Side-chain swaps in a nanobody against the ADP-ribose pyrophosphatase YjhB

The target was YjhB, a NUDIX-family ADP-ribose pyrophosphatase from Actinomycetes, or possibly one domain of it: MTRPRIRVAAYVIRHRAAPELLVFDHVGAPQAGTQVPAGGVQPGEDLEQAVLREVFEETGLRTVSVVEQIAAENKPHPDTRQPRRTTYFHLQAPATTADTWNHTVCGNGDDADLTFACHFQPLPLKQPLADDQDAWLGHIDSRWATTTDKRQQTAVPSDQEQKII

The starting nanobody, numbered sequentially along its chain: EVQLQASGGGLVQAGGSLRLSCAASRSISDLFFMGWYRQAPGKQRELVASIFSSGYTNYPDSVKGRFAISRDNAENTVYLQMNSLKPEDTAVYYCNTWDLKGNDFWGQGTQVTVSS

The two are predicted to dock like this:
């Protein structure tokens, strides 16, 4: 009945001595927690276009490559309860990508003009991400699974994890 | 491989307008992103306008309402219309594109000088 908001999320990974995940924190609002790039799909975009646009808008990275779609999750917005379907992607960043930087978010979304402190964290993560965003890392490599891992829900990954209550 | 040719820069008085062009060596309908950046002496290069293949556009607050990006797929050209120009808009302007495979291409710069 209610159509979910279609979203994407990005696991942007670079490989140096160890694999590392691109994350960000909100400058001036640490209670928002550490996150990965994510956001809504715009009219006229497919999912890969949307995830590359969100990475650009939220981190400034222009040239990452999509490796694969790894999971889709039906999870209502925690506050408004709006149905949401988020597709997670594995992306690769060059090893030469900067270690840390501040980025002023561009675009027309709710995050516009916020400053994100972007950085890479070694995999496996030592701390969970906000909004269970680390839940699907184990789909790329089982050694990266966190306590939030949802791989054990593989019987439902195709399309209908979300049920009408 | 994409080659980009930026043109249209020049000297203009404050309050004036200029239109920059960025011609691509192949069809721009296949390009994911086209953007204009600027760099003033001693400053970092900054994005001033972007357009995605979907038609979605972005502008920083410093130029919002004054600059407009557009594309003409038939001419393989992206335009930057700059109105109400200010001396602080003085910079070398560059066009940029990237594709879904992570390839990043830059044009040569075109100088814009805004006199007070």
């Amino acid at each position: 009945m209610t159509r979910p908001r279609i979203r994407v999320a990005a696991y942007v990974i670079r490989h140096r001595a160890a694999p590392e995940l691109l994350v960000f924190d909100h400058v001036g609002a640490p209670q928002a927690g550490t996150q990965v790039p994510a956001g809504g799909v715009q009219p006229g975009e497919d999912l890969e276009q949307a995830v590359l646009r969100e990475v650009f808008e939220e981190t400034g990275l222009r040239t990452v490559s999509v490796v694969e779609q790894i999971a889709a999750e039906n999870k209502p917005h925690p506050d408004t309860r709006q149905p949401r379907r988020t597709t997670y992607f594995h992306l690769q960043a060059p090893a030469t990508t900067a270690d840390t930087w501040n980025h002023t978010v561009c675009g027309n979304g709710d995050d516009a003009d916020l400053t994100f402190a972007c950085h890479f964290q070694p995999l496996p993560l030592k701390q969970p991400l906000a909004d269970d965003q680390d839940a699907w890392l184990g789909h790329i490599d089982s050694r990266w699974a966190t306590t939030t891992d949802k791989r054990q829900q593989t019987a439902v990954p195709s399309d209908q994890e979300q049920k009408i209550i | 491989e994409v080659q980009l040719q930026a043109s249209g820069g020049g000297l203009v008085q404050a309050g004036g307008s200029l239109r920059l062009s960025c011609a691509a060596s192949r069809s721009i309908s296949d390009l994911f992103f086209m953007g204009w950046y600027r760099q003033a002496p001693g400053k970092q290069r900054e994005l001033v306008a972007s357009i995605f293949s979907s038609g979605y556009t972005n502008y920083p607050d410093s130029v919002k309402g004054r600059f407009a990006i557009s594309r003409d797929n038939a001419e393989n050209t992206v335009y930057l219309q700059m109105n109400s120009l200010k001396p602080e808009d003085t910079a070398v302007y560059y066009c940029n594109t990237w594709d879904l495979k992570g390839n990043d291409f830059w044009g040569q710069g075109t100088q814009v000088t805004v006199s007070s």

All structures and binding outcomes here are computational predictions, and none has been measured.

The first mutant changed tryptophan 98 to serine in the nanobody's CDR3, where the indole had rested against the target's Phe56 and Arg62. The result was a large predicted loss, and the starting sequence remained the working design. No reliable bound arrangement emerged, probably because serine is far too small to cover the surface that tryptophan had buried.

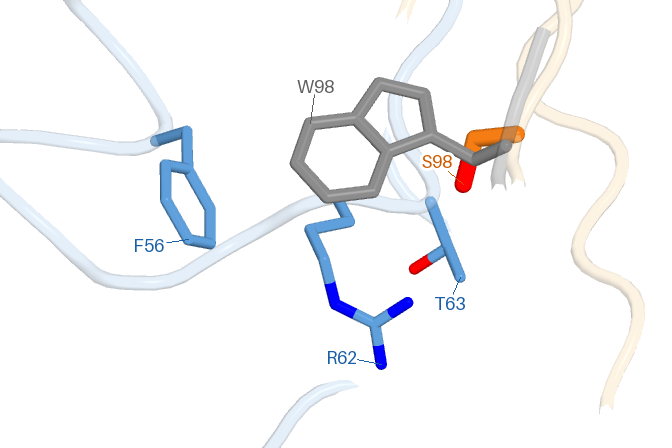
Tryptophan 98 to serine beside target Phe56, Arg62 and Thr63, with the old side chain gray, the new one orange and target residues blue. In every panel, a dashed line is a polar contact in that particular model; some don't hold up in repeat predictions, and the text doesn't count them.

Next came phenylalanine 33 to tyrosine in CDR1, at a ring that also lay against the target's Phe56. Predicted affinity decreased. Tyrosine kept that contact, but its hydroxyl found no hydrogen bond to the target and may have been costly to accommodate in a nonpolar spot.

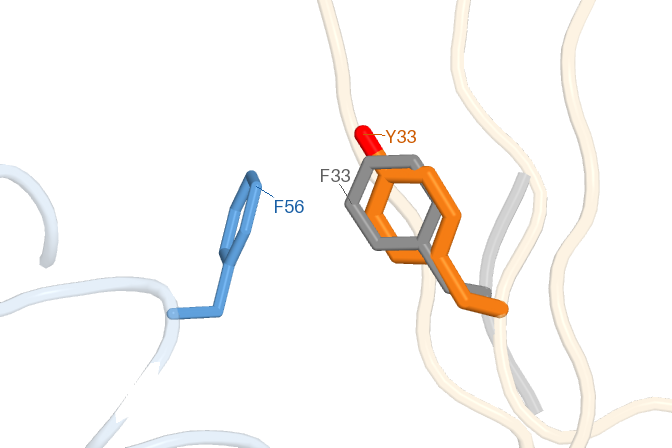
Phenylalanine 33 to tyrosine, with target Phe56.

In CDR2, tyrosine 56 to leucine replaced a residue that touched the target's Gln42, Arg53 and Asn108 and hydrogen-bonded to Asn108, backbone included. Predicted binding was improved, and this mutant became the working design. Leucine kept only the Arg53 contact, and the nanobody's Thr57 also lost its backbone hydrogen bond to Asn108. The shorter contact list does not explain the gain, though a compact aliphatic group may fit better along the arginine's hydrocarbon stem.

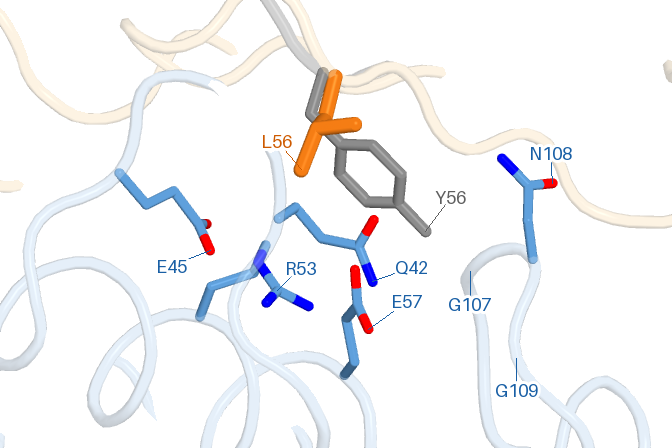
Tyrosine 56 to leucine among target Gln42, Glu45, Arg53, Glu57 and Gly107 to Gly109.

Glycine 102 to histidine added a side chain in CDR3, where the nanobody had only grazed the target from Arg62 to Ser65. The swap was expected to reduce affinity and was set aside. Histidine settled against target Thr63, Val64 and Ser65, and the nanobody's Ser53 gained a hydrogen bond to target Gln49, but its Leu100 came away from target Leu52. The added bulk may have displaced the loop.

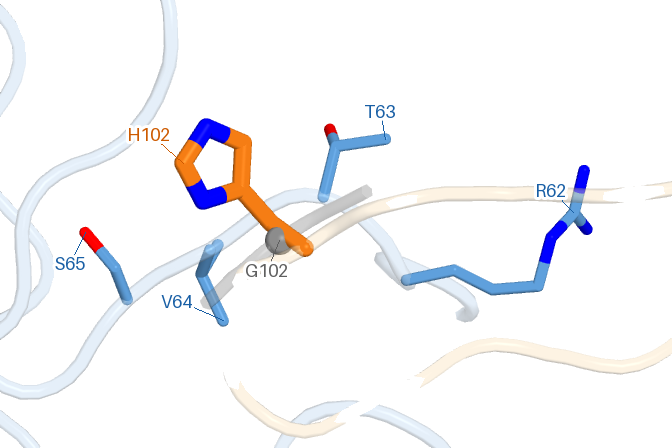
Glycine 102 to histidine alongside target Arg62, Thr63, Val64 and Ser65.

Phenylalanine 32 of CDR1, which lay across the target's helical residues Gln49, Leu52 and Arg53, was changed to aspartate. This was predicted to destabilize the complex severely, and the mutant could not be placed with confidence. Although Arg53 offered a positive charge nearby, a short carboxylate presumably could not replace a ring covering leucine and the nonpolar parts of its neighbors.

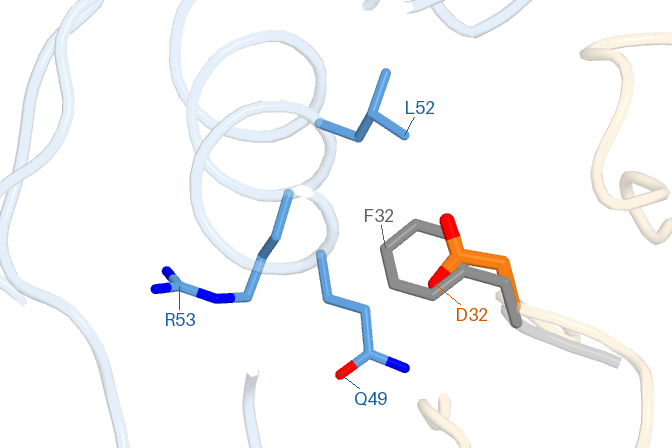
Phenylalanine 32 to aspartate, overlaid on the earlier design's pose, with target Gln49, Leu52 and Arg53.

Tryptophan 98 to tyrosine revisited the CDR3 indole, which in the working design touched target Leu52, Phe56 and Arg62. Predicted affinity fell sharply. Tyrosine held on to Arg62 alone, while the nanobody's Tyr37 gained a hydrogen bond to that arginine and its Asn58 leaned on target Glu57. Together with the serine result, this suggested that the full indole was needed to reach the hydrophobic residues.

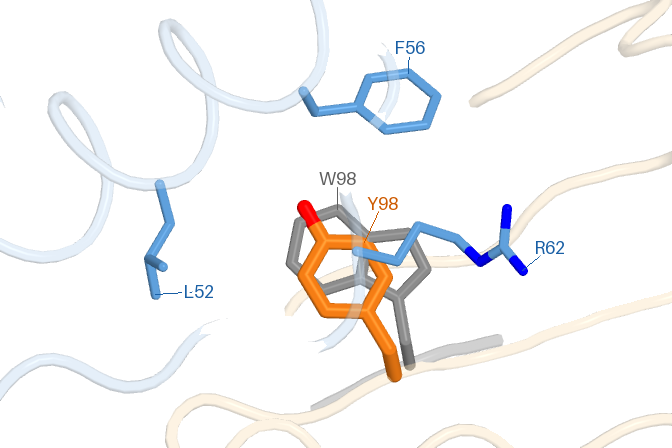
Tryptophan 98 to tyrosine near target Leu52, Phe56 and Arg62.

The following swap was phenylalanine 52 to leucine, at a CDR2 ring seated on the target's Arg53 and Phe56. A large predicted loss followed, with no dependable binding mode. Leucine is hydrophobic too, but it lacks the flat aromatic face that probably suited both the arginine and the neighboring ring.

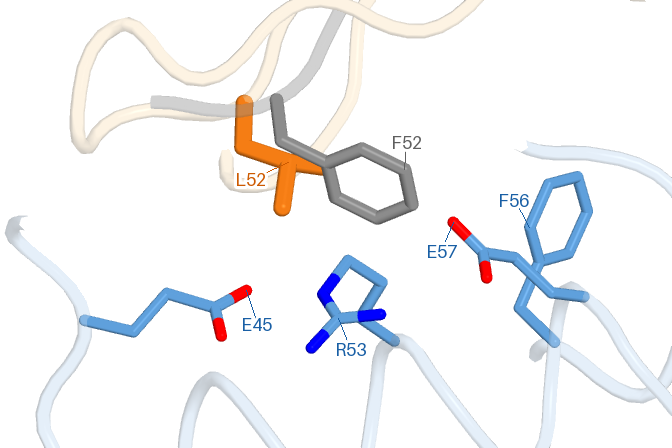
Phenylalanine 52 to leucine, with target Glu45, Arg53, Phe56 and Glu57.

Leucine 100 to tyrosine enlarged the CDR3 residue that met the target's Leu52. Predicted binding was reduced. Tyrosine still touched Leu52, and the nanobody's Ser53 picked up a hydrogen bond to target Gln49, so lost contacts were not the explanation. A longer, polar-tipped ring may simply match this hydrophobic spot less well.

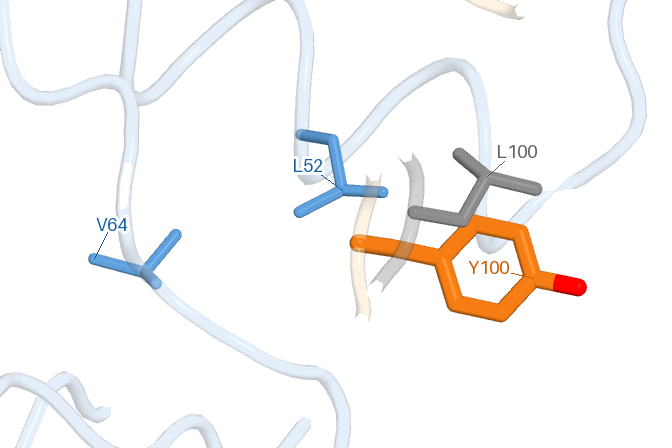
Leucine 100 to tyrosine beside target Leu52 and Val64.

Aspartate 104 in CDR3 lay against the target's Arg62 and Thr63 and formed a salt bridge with the arginine. Changing it to asparagine was expected to reduce affinity greatly, and no convincing complex was obtained. Because asparagine keeps nearly the same shape while dropping the charge, the ion pair was probably what mattered.

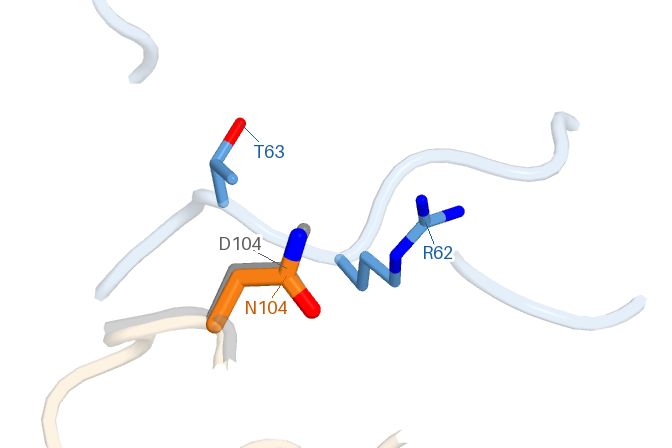
Aspartate 104 to asparagine, superimposed on the earlier design's pose, with target Arg62 and Thr63.

Asparagine 96 to leucine altered a residue at the base of CDR3 that only brushed the target's Arg62. The swap was predicted to destabilize the complex substantially. Leucine pressed against Arg62, the nanobody's Tyr37 hydrogen-bonded to the same arginine, and its Asn58 rested on target Glu57. These additions did not account for the loss, but a nonpolar group may be a poor neighbor for the arginine's charged end.

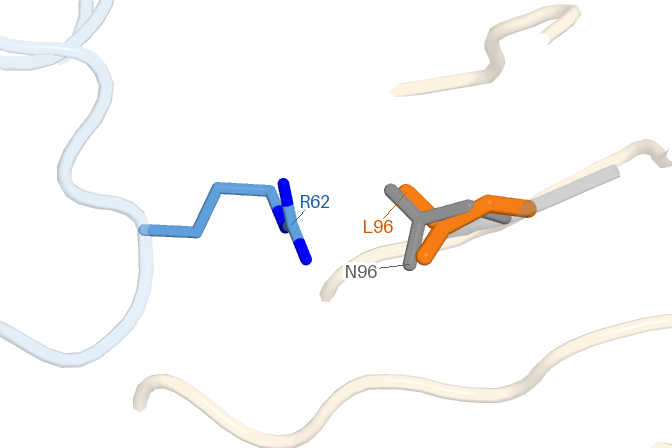
Asparagine 96 to leucine next to target Arg62.

Phenylalanine 32 to tryptophan put a larger ring at the CDR1 position covering target Gln49, Leu52 and Arg53. Predicted affinity dropped steeply, and the mutant had no trustworthy placement on the target. With aspartate also disfavored, the site appeared to need both the nonpolar character and the size of phenylalanine.

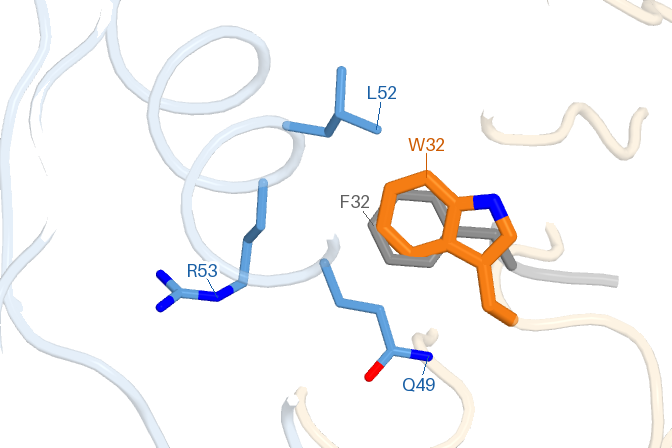
Phenylalanine 32 to tryptophan against target Gln49, Leu52 and Arg53.

Another mutant carried glycine 102 to leucine, at the CDR3 position skimming target Arg62 through Ser65. Here the predicted loss was large, and the way the nanobody bound became uncertain. Since a polar ring and an aliphatic chain had both fared worse than glycine, the loop probably depended on glycine's small size or backbone freedom.

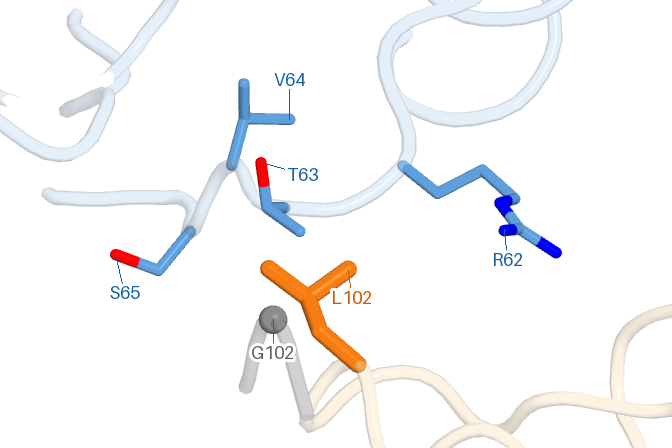
Glycine 102 to leucine along target Arg62 to Ser65.

Serine 53 to tyrosine changed a CDR2 residue in marginal contact with the target's Gln49. Predicted binding was reduced. Tyrosine made no more of that contact than serine had, so the ring added bulk without a useful partner, although the contacts gave no clear cause for the decrease.

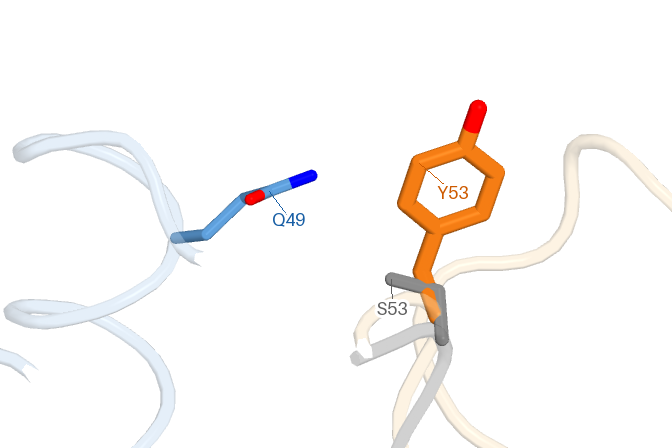
Serine 53 to tyrosine, with target Gln49.

Phenylalanine 52 to methionine placed a flexible chain where the CDR2 ring met target Arg53 and Phe56. This was expected to reduce affinity markedly, and no well-defined complex resulted. Neither methionine nor leucine had substituted for the ring, strengthening the inference that hydrophobicity alone was insufficient here.

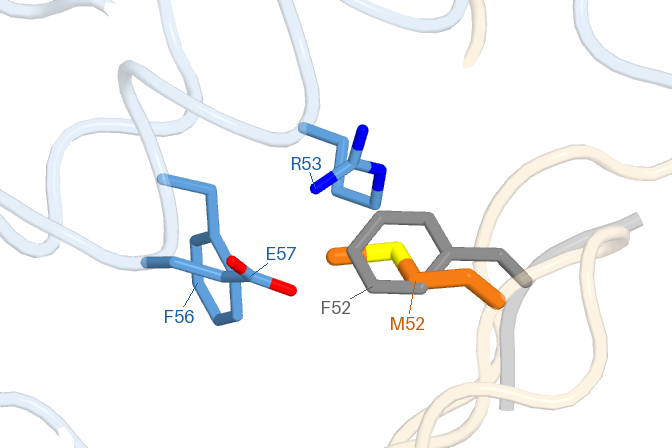
Phenylalanine 52 to methionine near target Arg53, Phe56 and Glu57.

Asparagine 58 to serine shortened a CDR2 residue that hydrogen-bonded to the target's Glu57 and touched Cys106 and Gly107. The swap gave a predicted gain and joined Leu56 in the working design. Serine contacted only Gly107, but the nanobody's Thr57 recovered its backbone hydrogen bond to target Asn108, and its Tyr37 and Asn96 formed hydrogen bonds to target Arg62. The smaller residue may have let the surfaces settle closer together.

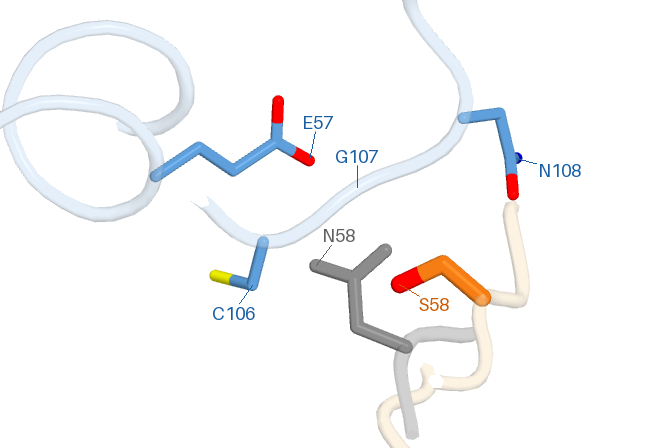
Asparagine 58 to serine beside target Glu57, Cys106, Gly107 and Asn108.

Leucine 100 to isoleucine shifted the branch point of the CDR3 side chain touching target Leu52. Predicted binding was essentially unchanged, and leucine was kept. Isoleucine made the same contact, suggesting that either medium aliphatic residue suited this spot better than tyrosine had.

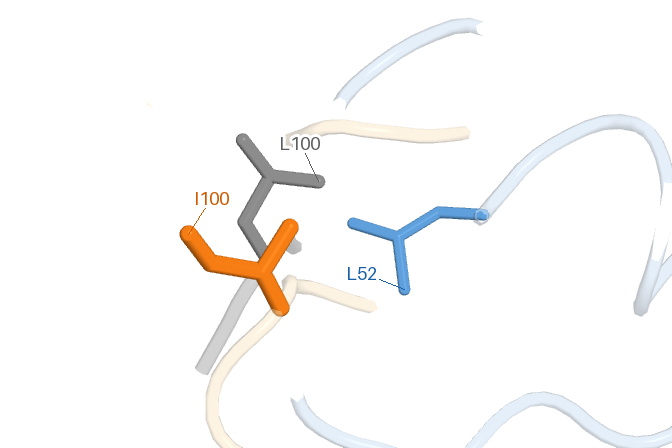
Leucine 100 to isoleucine, with target Leu52.

Serine 58, now resting on the target's Gly107, was then changed to leucine. Predicted affinity decreased, so serine stayed. Leucine reached target Glu57 as well as Gly107, and the nanobody's Trp106 met target Arg62. However, the hydrogen bonds from Thr57 to target Asn108 and from Asn96 to target Arg62 disappeared, as did the contact of framework Leu47 with target Cys106. Like asparagine, leucine was probably too bulky for close seating.

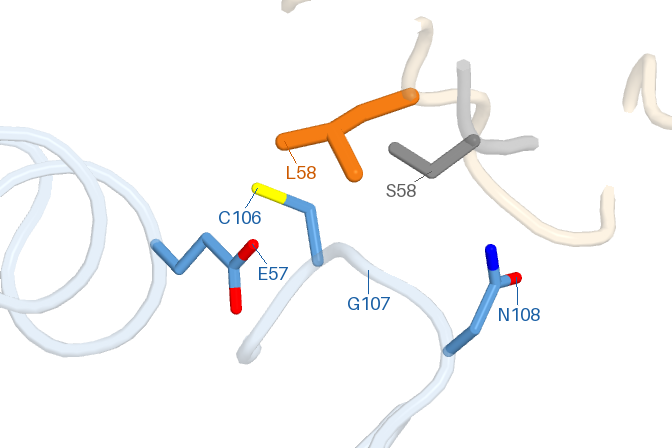
Serine 58 to leucine among target Glu57, Cys106, Gly107 and Asn108.

Leucine 31 to phenylalanine changed a CDR1 residue that had no consistent contact with the target. The swap was predicted to stabilize the complex and was carried into the working design. Phenylalanine made no lasting contact either, but the nanobody's Ser54 came to rest on target Glu45. Any benefit was probably indirect, perhaps through the positioning of neighboring loops.

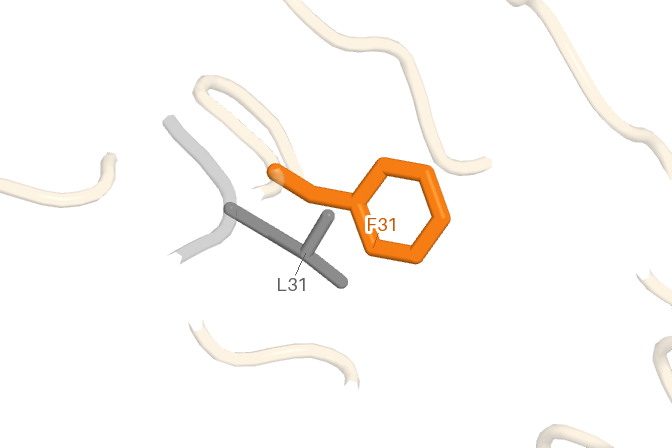
Leucine 31 to phenylalanine, with no target residue close enough to draw.

The best design overall combined tyrosine 56 to leucine, asparagine 58 to serine and leucine 31 to phenylalanine. It showed a large predicted gain over the start, with a confidently modelled interface.

Its sequence was: EVQLQASGGGLVQAGGSLRLSCAASRSISDFFFMGWYRQAPGKQRELVASIFSSGLTSYPDSVKGRFAISRDNAENTVYLQMNSLKPEDTAVYYCNTWDLKGNDFWGQGTQVTVSS

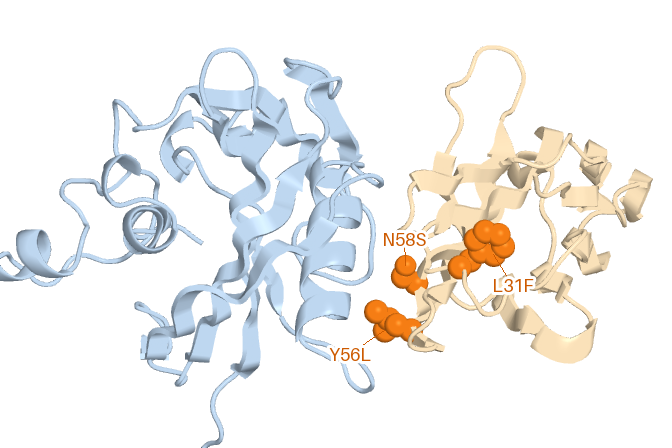
The whole final complex, with the target pale blue, the nanobody pale orange and the side chains that differ from the start as orange spheres.

Against this target, the predictions favor closely fitted nonpolar residues over the helical surface formed by Gln49, Leu52, Arg53 and Phe56. On the nanobody, that means phenylalanine at 32, 33 and 52, tryptophan at 98, and leucine or isoleucine at 100. The target's Arg62 appears to want polar partners: a negative charge at 104 and asparagine at 96, with Tyr37 supplying a further hydrogen bond. In CDR2, the predictions favor leucine at 56 against target Arg53 and a small serine at 58 against target Gly107, while phenylalanine at 31 seems to help without contacting the target.

They argue against resizing the aromatic residues or making them more polar, neutralizing Asp104, making position 96 hydrophobic, and adding bulk at 53, 58 or 102. Extra contacts alone were a poor guide, since several mutants gained them while predicted affinity fell.